Scientist: A methionine on one of the target's helices lies beneath a cluster of binder phenylalanines. The target is a 2OG-Fe(II) oxygenase from bacteria: MRTGRYALHRGALSPAECGAVLATDGRRQWMPSALYGAPGDGETVNRDVWDGQRTAVCDDWLLARLDEVVRPMRRGLRFALAREPVWWNRHGRGVGFGEHYDRISSEDNPRILTCTVLLSAADAYEGGAFMVAGRVVPMHQGDAVVFSALTMHAVAPVAAGRRDSLVRWYLAR

The starting design is a 63-residue minibinder: MEPFEFESPEDYFLFFLELNVFHDYLKKHGHNGFSANNPEFLKALAEHYEDDDDDDFDDDDDD

Predicted structure:
């Protein structure tokens, strides 16, 4: 028996804000998706688990917006959070991200919380459902979901089009 | 209106309880090798949930 809990923030980014990020596509340096997990490897590419594309996002306005989105979640925590970079993930046709936990083993910086934001409009893709503990989360463009690094989650394969999302992992301090 | 919505007030409470217990567990036992199915973590969460839901909720002391 598994319970998966998540917090949903509808419209954390407006459609216009999502479009503003998406419009910068041509200025990004896309690279293969990468994983932590293997001992001694740090981040690695494993196309059997995550065969997508990603790029780092450093736009000050977006970083500030994501911090604002997550700030209310900090009230319930008895500890401080550190932040990884914001990543823009891209799943094209046939690409998903199989069930996993975001928690990574590290002596100093374990992941504890994840925020993801859906950038794509509904008509931009088919399939690609975001799932927490086997349940579809009904995300629309601009929605954010926050969940723990202990929560099993997945993205179903994209059947058509392209699913773009933002992710930021937070570390316990 | 709250920016984030949980499916229930119980989910809100349990979400933060789980994260706070997880952090306490990591402080005591270190960060390596942990999984969400760790029996000691699950036991600590269950004990904390039973204690905090019934007893500690009414004992909140403001200074």
């Amino acid at each position: 028996m598994r319970t998966g809990r998540y917090a949903l923030h509808r419209g954390a980014l407006s459609p216009a804000e999502c479009g503003a990020v998406l419009a910068t596509d041509g200025r990004r340096q896309w690279m293969p998706s990468a994983l932590y997990g293997a001992p001694g490897d740090g981040e690695t590419v494993n196309r059997d688990v995550w065969d997508g594309q990603r790029t780092a996002v450093c736009d000050d306005w977006l970083l500030a917006r994501l911090d604002e989105v997550v700030r209310p979640m900090r009230r319930g925590l008895r500890f401080a959070l550190a932040r990884e970079p914001v990543w823009w993930n891209r799943h094209g046709r046939g690409v998903g991200f199989g069930e996993h936990y975001d928690r990574i083993s590290s002596e100093d910086n374990p992941r504890i919380l994840t925020c993801t934001v859906l950038l794509s409009a509904a008509d931009a893709y088919e399939g690609g459902a975001f799932m927490v503990a086997g349940r579809v989360v009904p995300m629309h463009q601009g929605d954010a979901v926050v969940f723990s690094a202990l929560t099993m989650h997945a993205v179903a394969p994209v059947a058509a089009g392209r699913r773009d999302s933002l992710v930021r992992w937070y570390l316990a301090r | 209106m709250e920016p984030f919505e949980f499916e229930s007030p119980e989910d809100y409470f349990l979400f933060f309880l789980e994260l706070n217990v997880f952090h306490d567990y990591l402080k005591k036992h270190g960060h390596n090798g942990f999984s969400a199915n760790n029996p000691e973590f699950l036991k600590a969460l269950a004990e904390h949930y039973e204690d905090d839901d019934d007893d500690d909720f009414d004992d909140d002391d403001d200074d």

Colleague: That methionine is M73. All structures and outcomes here are computed, not measured. Substitutions are in the binder, the residues they contact are the target's, and each mutant is compared with the baseline, the best design so far.

Scientist: In the binder's first helix, L14 touches R5, F16 covers M73, G76 and L77, and F22 meets R103, I112 and L150. Is L14Y/F16L/F22Y a stronger binder?

Colleague: No, it is predicted to be weaker. It has no reliable placement on the target, so contacts can't explain the loss.

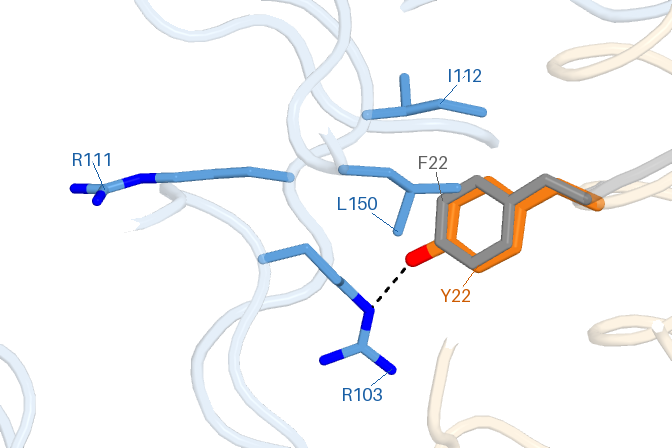
F22Y near target R103, I112 and L150, with the old side chain gray, the new one orange and target residues blue. Throughout, dashed lines are the polar contacts of just the one model drawn; the text follows the consensus of the predictions, so the two can differ.

Scientist: Further along that helix, L26 rests on P110. Rank F22V/L26F against the baseline.

Colleague: The baseline is expected to bind more strongly, and the mutant's position is uncertain. Valine suits helices poorly and phenylalanine may crowd P110, but neither is isolated.

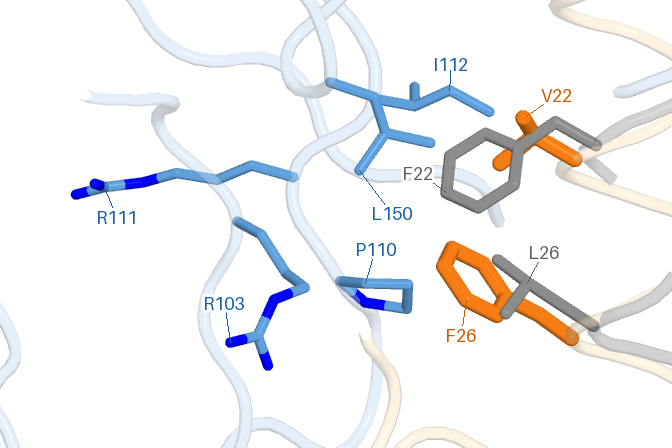
F22V/L26F near target R103, P110, I112 and L150.

Scientist: In the following loop, H31's backbone hydrogen-bonds to R103, F34 touches R103 and L150, and A36 touches Y101 and L150. True or false: H31A/F34L/A36P strengthens binding.

Colleague: True, predicted binding improves, and this becomes the baseline. A31 keeps the hydrogen bond, L34 keeps L150, and P36 adds M152. Binder E18 also gains a salt bridge with R5. Proline may stiffen the loop, though the credit belongs to the set.

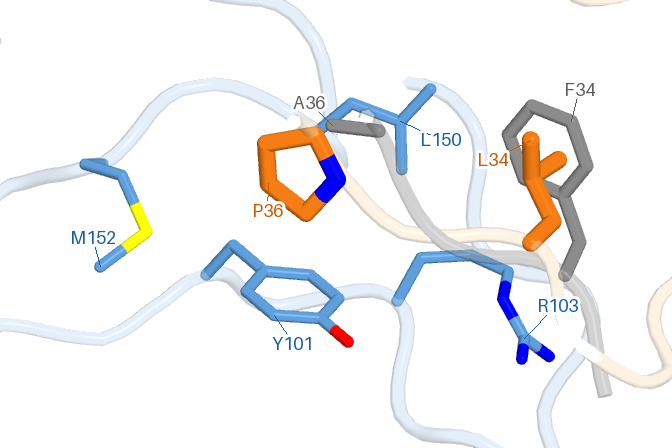
A36P and F34L near target Y101, R103, L150 and M152.

Scientist: F22 now touches R103, I112, A149 and L150, and neighboring H23 touches F79 and I112. Say we engineer in F22A/H23V. Gain, loss or no real change?

Colleague: No real change is predicted, so the baseline stays. A22 only grazes I112 and L150, while V23 keeps histidine's partners and adds A172. Either the ring is dispensable or valine compensates.

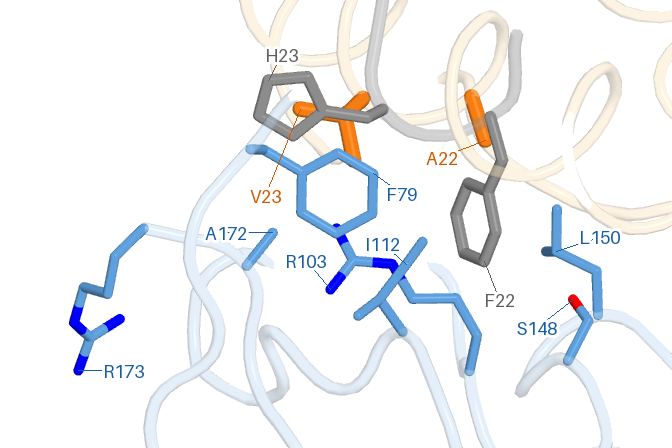
F22A/H23V near target F79, I112, L150 and A172.

Scientist: Loop residue N32 just brushes E107. Does N32K weaken or strengthen the association?

Colleague: It strengthens the modelled association and is carried forward. K32 lies against E107, and elsewhere binder E5 gains a salt bridge with R10. A long, positive side chain plausibly suits this acidic target loop, although it forms no salt bridge itself.

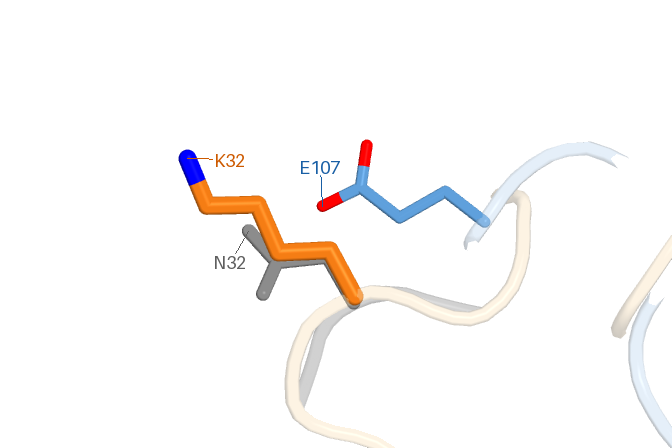
N32K beside target E107.

Scientist: With K32 against E107 and L34 against L150, classify K32D/L34F as affinity-enhancing, affinity-reducing or neutral.

Colleague: Affinity-reducing, by prediction. F34 touches I104 and L150, but D32 puts a negative charge near E107, and binder E5 loses R10. Repulsion is a likely contributor.

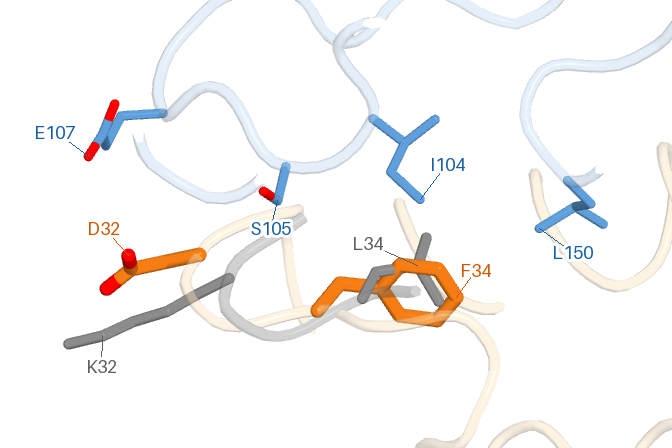
K32D/L34F near target I104, E107 and L150.

Scientist: E5 pairs with R10 and the backbone of L8, L14 touches R5, and F15, in the first helix, nestles among R5, Y6, M73, V146 and F147. Is E5L/L14G/F15S a stronger binder?

Colleague: No, it is predicted to be far weaker, with no dependable binding geometry. Removing a charge, putting glycine in a helix and stripping a ring from a hydrophobic pocket could each hurt.

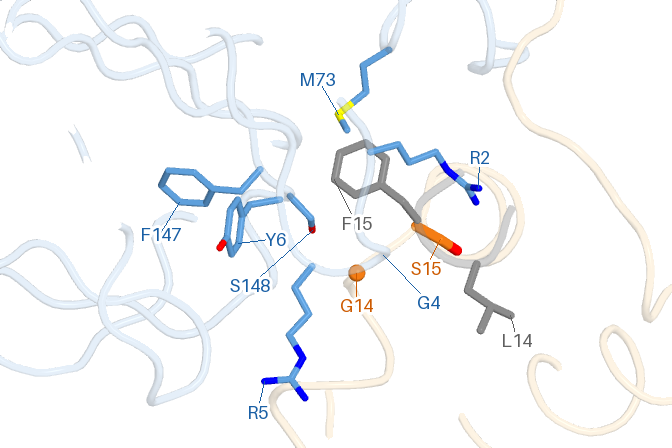
F15S and L14G near target R5, Y6, M73 and F147.

Scientist: Besides F15 in that pocket, L26 touches P110, and A31 touches I104 and P110. Which binds more strongly, F15V/L26M/A31Y or the baseline?

Colleague: The baseline, by a wide computed margin, and the mutant can't be placed reliably. Valine may underfill the pocket, and tyrosine may not fit where alanine sits.

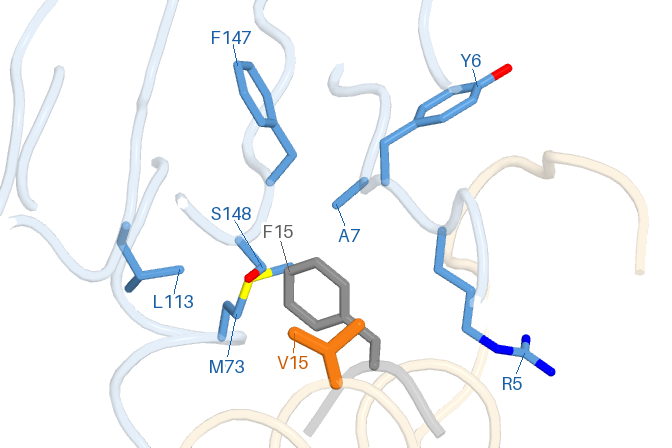
F15V near target R5, Y6, M73 and F147.

Scientist: F4, near the binder's N-terminus, spreads over A7, L8, H9, V69, P72, M73 and V146. F22 touches I112 and L150, and A31 touches I104 and P110. True or false: F4L/F22M/A31L strengthens binding.

Colleague: False; predicted binding gets weaker. L4 loses L8, V69 and V146, and binder E5 loses R10. M22 keeps the ring's partners, while L31 trades I104 for a backbone hydrogen bond to R103. Leucine probably underfills F4's groove, though it isn't tested alone.

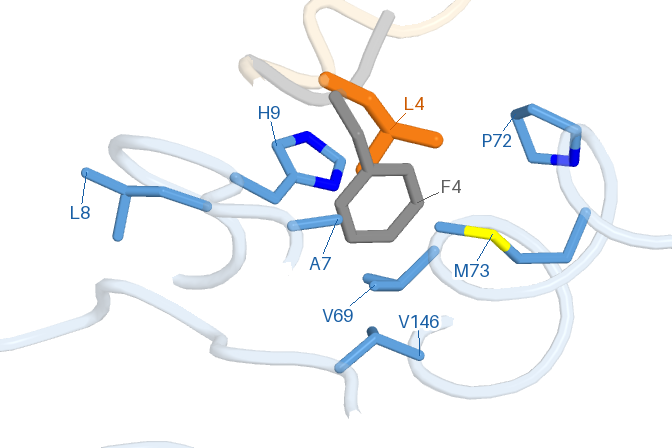
F4L near target L8, V69, M73 and V146.

Scientist: A helical turn from F15's pocket, L19 touches L77, L113 and S148. L45, in the second helix, touches M1. Say we make F15L/L19E/L45D. Gain, loss or no real change?

Colleague: A large predicted loss, and the binder sits differently. L15 merely skims R2, E19 has no lasting contact, and D45 forms a salt bridge with R5 and a hydrogen bond with Y101. A smaller side chain and a charge on the hydrophobic face may together dislodge the helix.

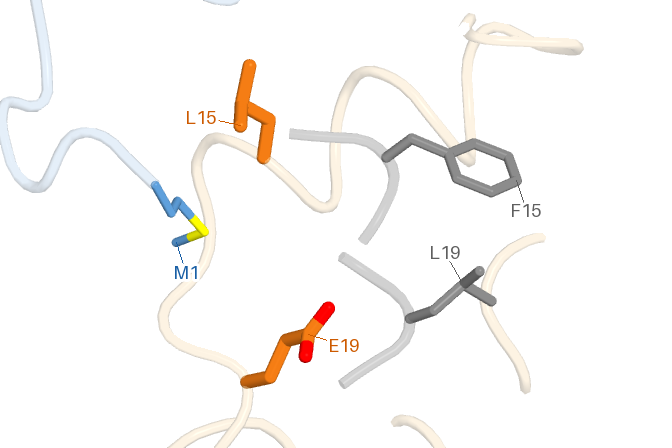
F15L and L19E with target M1, the old binder overlaid on the new pose.

Scientist: F16 covers M73, G76 and L77, F22 touches I112 and L150, and loop residue S35 touches Y101. Does F16L/F22D/S35P weaken or strengthen the association?

Colleague: It greatly weakens the modelled association, leaving no trustworthy pose. Aspartate is a poor neighbor for hydrophobic side chains, but the lost F16 ring or the new proline could also be responsible.

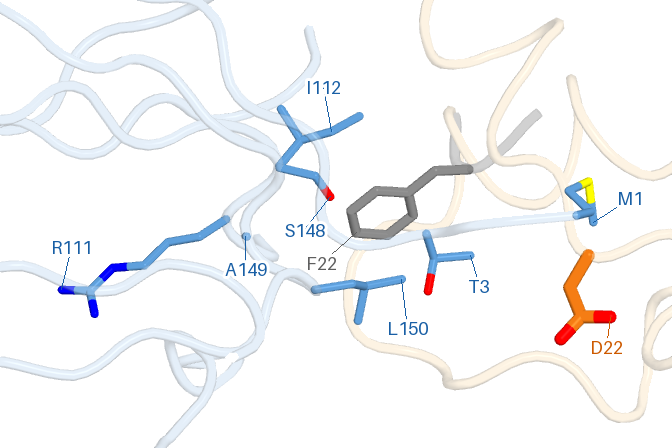
F22D near target I112 and L150, the mutant overlaid on the earlier pose.

Scientist: Loop residue E7 forms salt bridges with R2 and R135. In the first helix, N20 hydrogen-bonds to the backbone of G76 and R78, and L26 touches P110. How would you classify E7Y/N20D/L26G?

Colleague: Strongly affinity-reducing in the prediction, with placement unresolved. Tyrosine can't form salt bridges, aspartate can't donate hydrogen bonds as asparagine does, and glycine offers P110 no side chain. Any of these might matter.

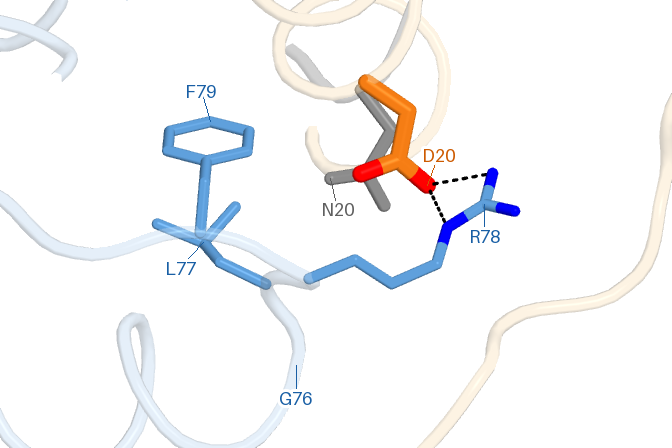
N20D near target G76, L77 and R78.

Scientist: With F15 against M73, V146 and F147, and A31 against I104 and P110, is F15W/A31V a stronger binder?

Colleague: No, it is expected to be far weaker, and no convincing complex emerges. Both substitutions add bulk, so either site may be too tight.

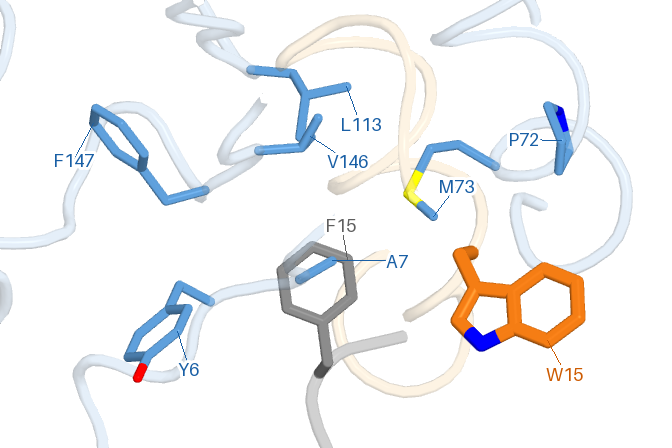
F15W near target M73, V146 and F147, the mutant overlaid on the earlier pose.

Scientist: Neither E2, at the N-terminus, nor Y12, in the first helix, keeps a steady hold on the target. Rank E2D/Y12K against the baseline.

Colleague: The mutant is predicted to bind more strongly and becomes the baseline. D2 grazes P72, K12 makes no lasting contact, and binder L19 gains I112. These small shifts don't really explain the gain.

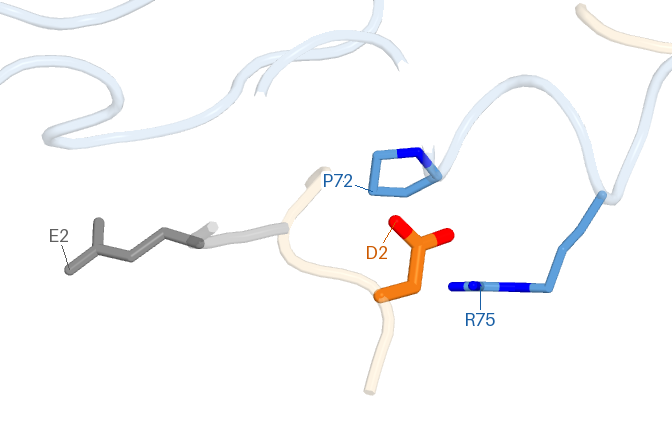
E2D near target P72 and R75, the old binder overlaid on the new pose.

Scientist: In the binder's loops, E7 touches Y6 and pairs with R135, G30 has no steady partner, and K32 touches E107. True or false: E7S/G30I/K32Q strengthens binding.

Colleague: False; computed binding is much weaker, and the pose is uncertain. The mutant removes charges that complement the target, and isoleucine may prevent a backbone turn that glycine allows.

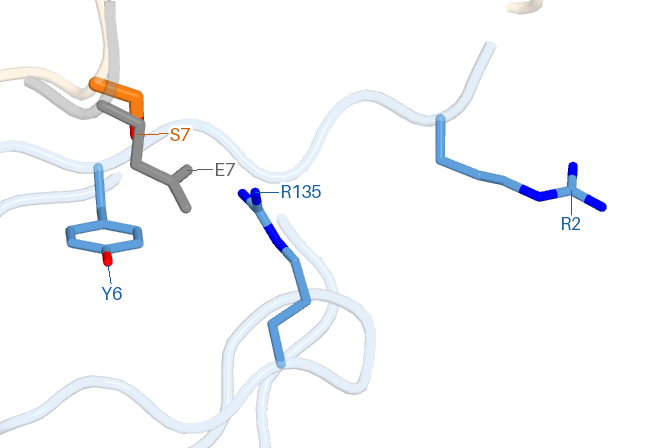
E7S near target R2, Y6 and R135.

Scientist: F22 touches I112 and L150, S35 brushes Y101 and L150, and D59, in the acidic tail, has no steady contact. With F22A/S35T/D59F, gain, loss or no real change?

Colleague: A predicted gain, making this the baseline. A22 only skims the ring's old partners, T35 adds a light touch on S105, and F59 finds no steady partner. Binder H23 gains a hydrogen bond to R173's backbone, and A31's backbone gains one to D108. Alanine may let its neighbors settle closer, but F22A/H23V is neutral in prediction, so F22A can't be credited alone.

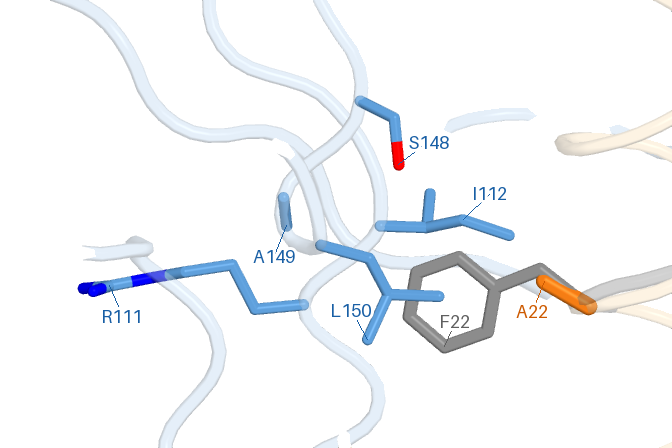
F22A near target I112 and L150.

Scientist: D11, in the first helix, pairs with R2 and touches R5. K32 touches S106 and E107, and L34 touches R103 and L150, its backbone hydrogen-bonding to R103 and S105. Does D11Q/K32H/L34A weaken or strengthen the association?

Colleague: It weakens it greatly in the model. Q11 hydrogen-bonds to R5 and H32 to E107, but the salt bridge to R2 goes, as does binder E5's to R10. A34 keeps only the backbone bond to R103. The new hydrogen bonds apparently can't replace the lost charge pairs and packing.

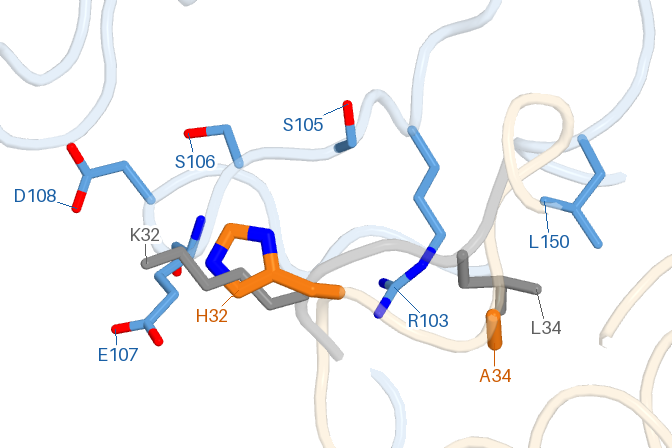
K32H and L34A near target R103, S105, E107 and L150.

Scientist: Which design comes out best overall?

Colleague: The one carrying E2D/Y12K/F22A/H31A/N32K/F34L/S35T/A36P/D59F. It has a confidently modelled interface and is predicted to bind far better than the start: MDPFEFESPEDKFLFFLELNVAHDYLKKHGAKGLTPNNPEFLKALAEHYEDDDDDDFDFDDDD

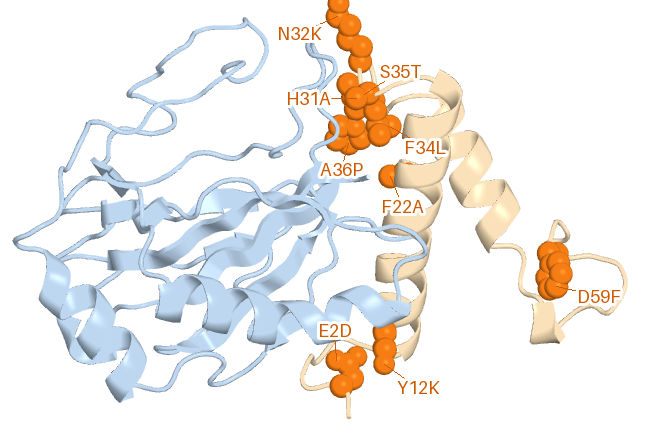
The whole final complex, with the target pale blue, the binder pale orange and side chains that differ from the start as orange spheres.

Scientist: So what does this target want from a binder?

Colleague: The predictions favor binder phenylalanines at 4, 15 and 16 around target M73, with leucines at 19 and 26 against target L77 and P110. They favor acidic binder residues at 5, 7, 11 and 18 facing the target's arginines, and N20 bonding to its backbone. In the binder's loop they favor a small residue at 31, lysine at 32 beside target E107, and leucine at 34 and proline at 36 against target L150. Binder position 22 needs no ring, and alanine serves.

They disfavor resizing F15, adding bulk at 31, putting charges on the hydrophobic face at 19 or 22, and placing an acid at 32. Only N32K is tested alone, so the other preferences are inferred from grouped substitutions and modelled contacts.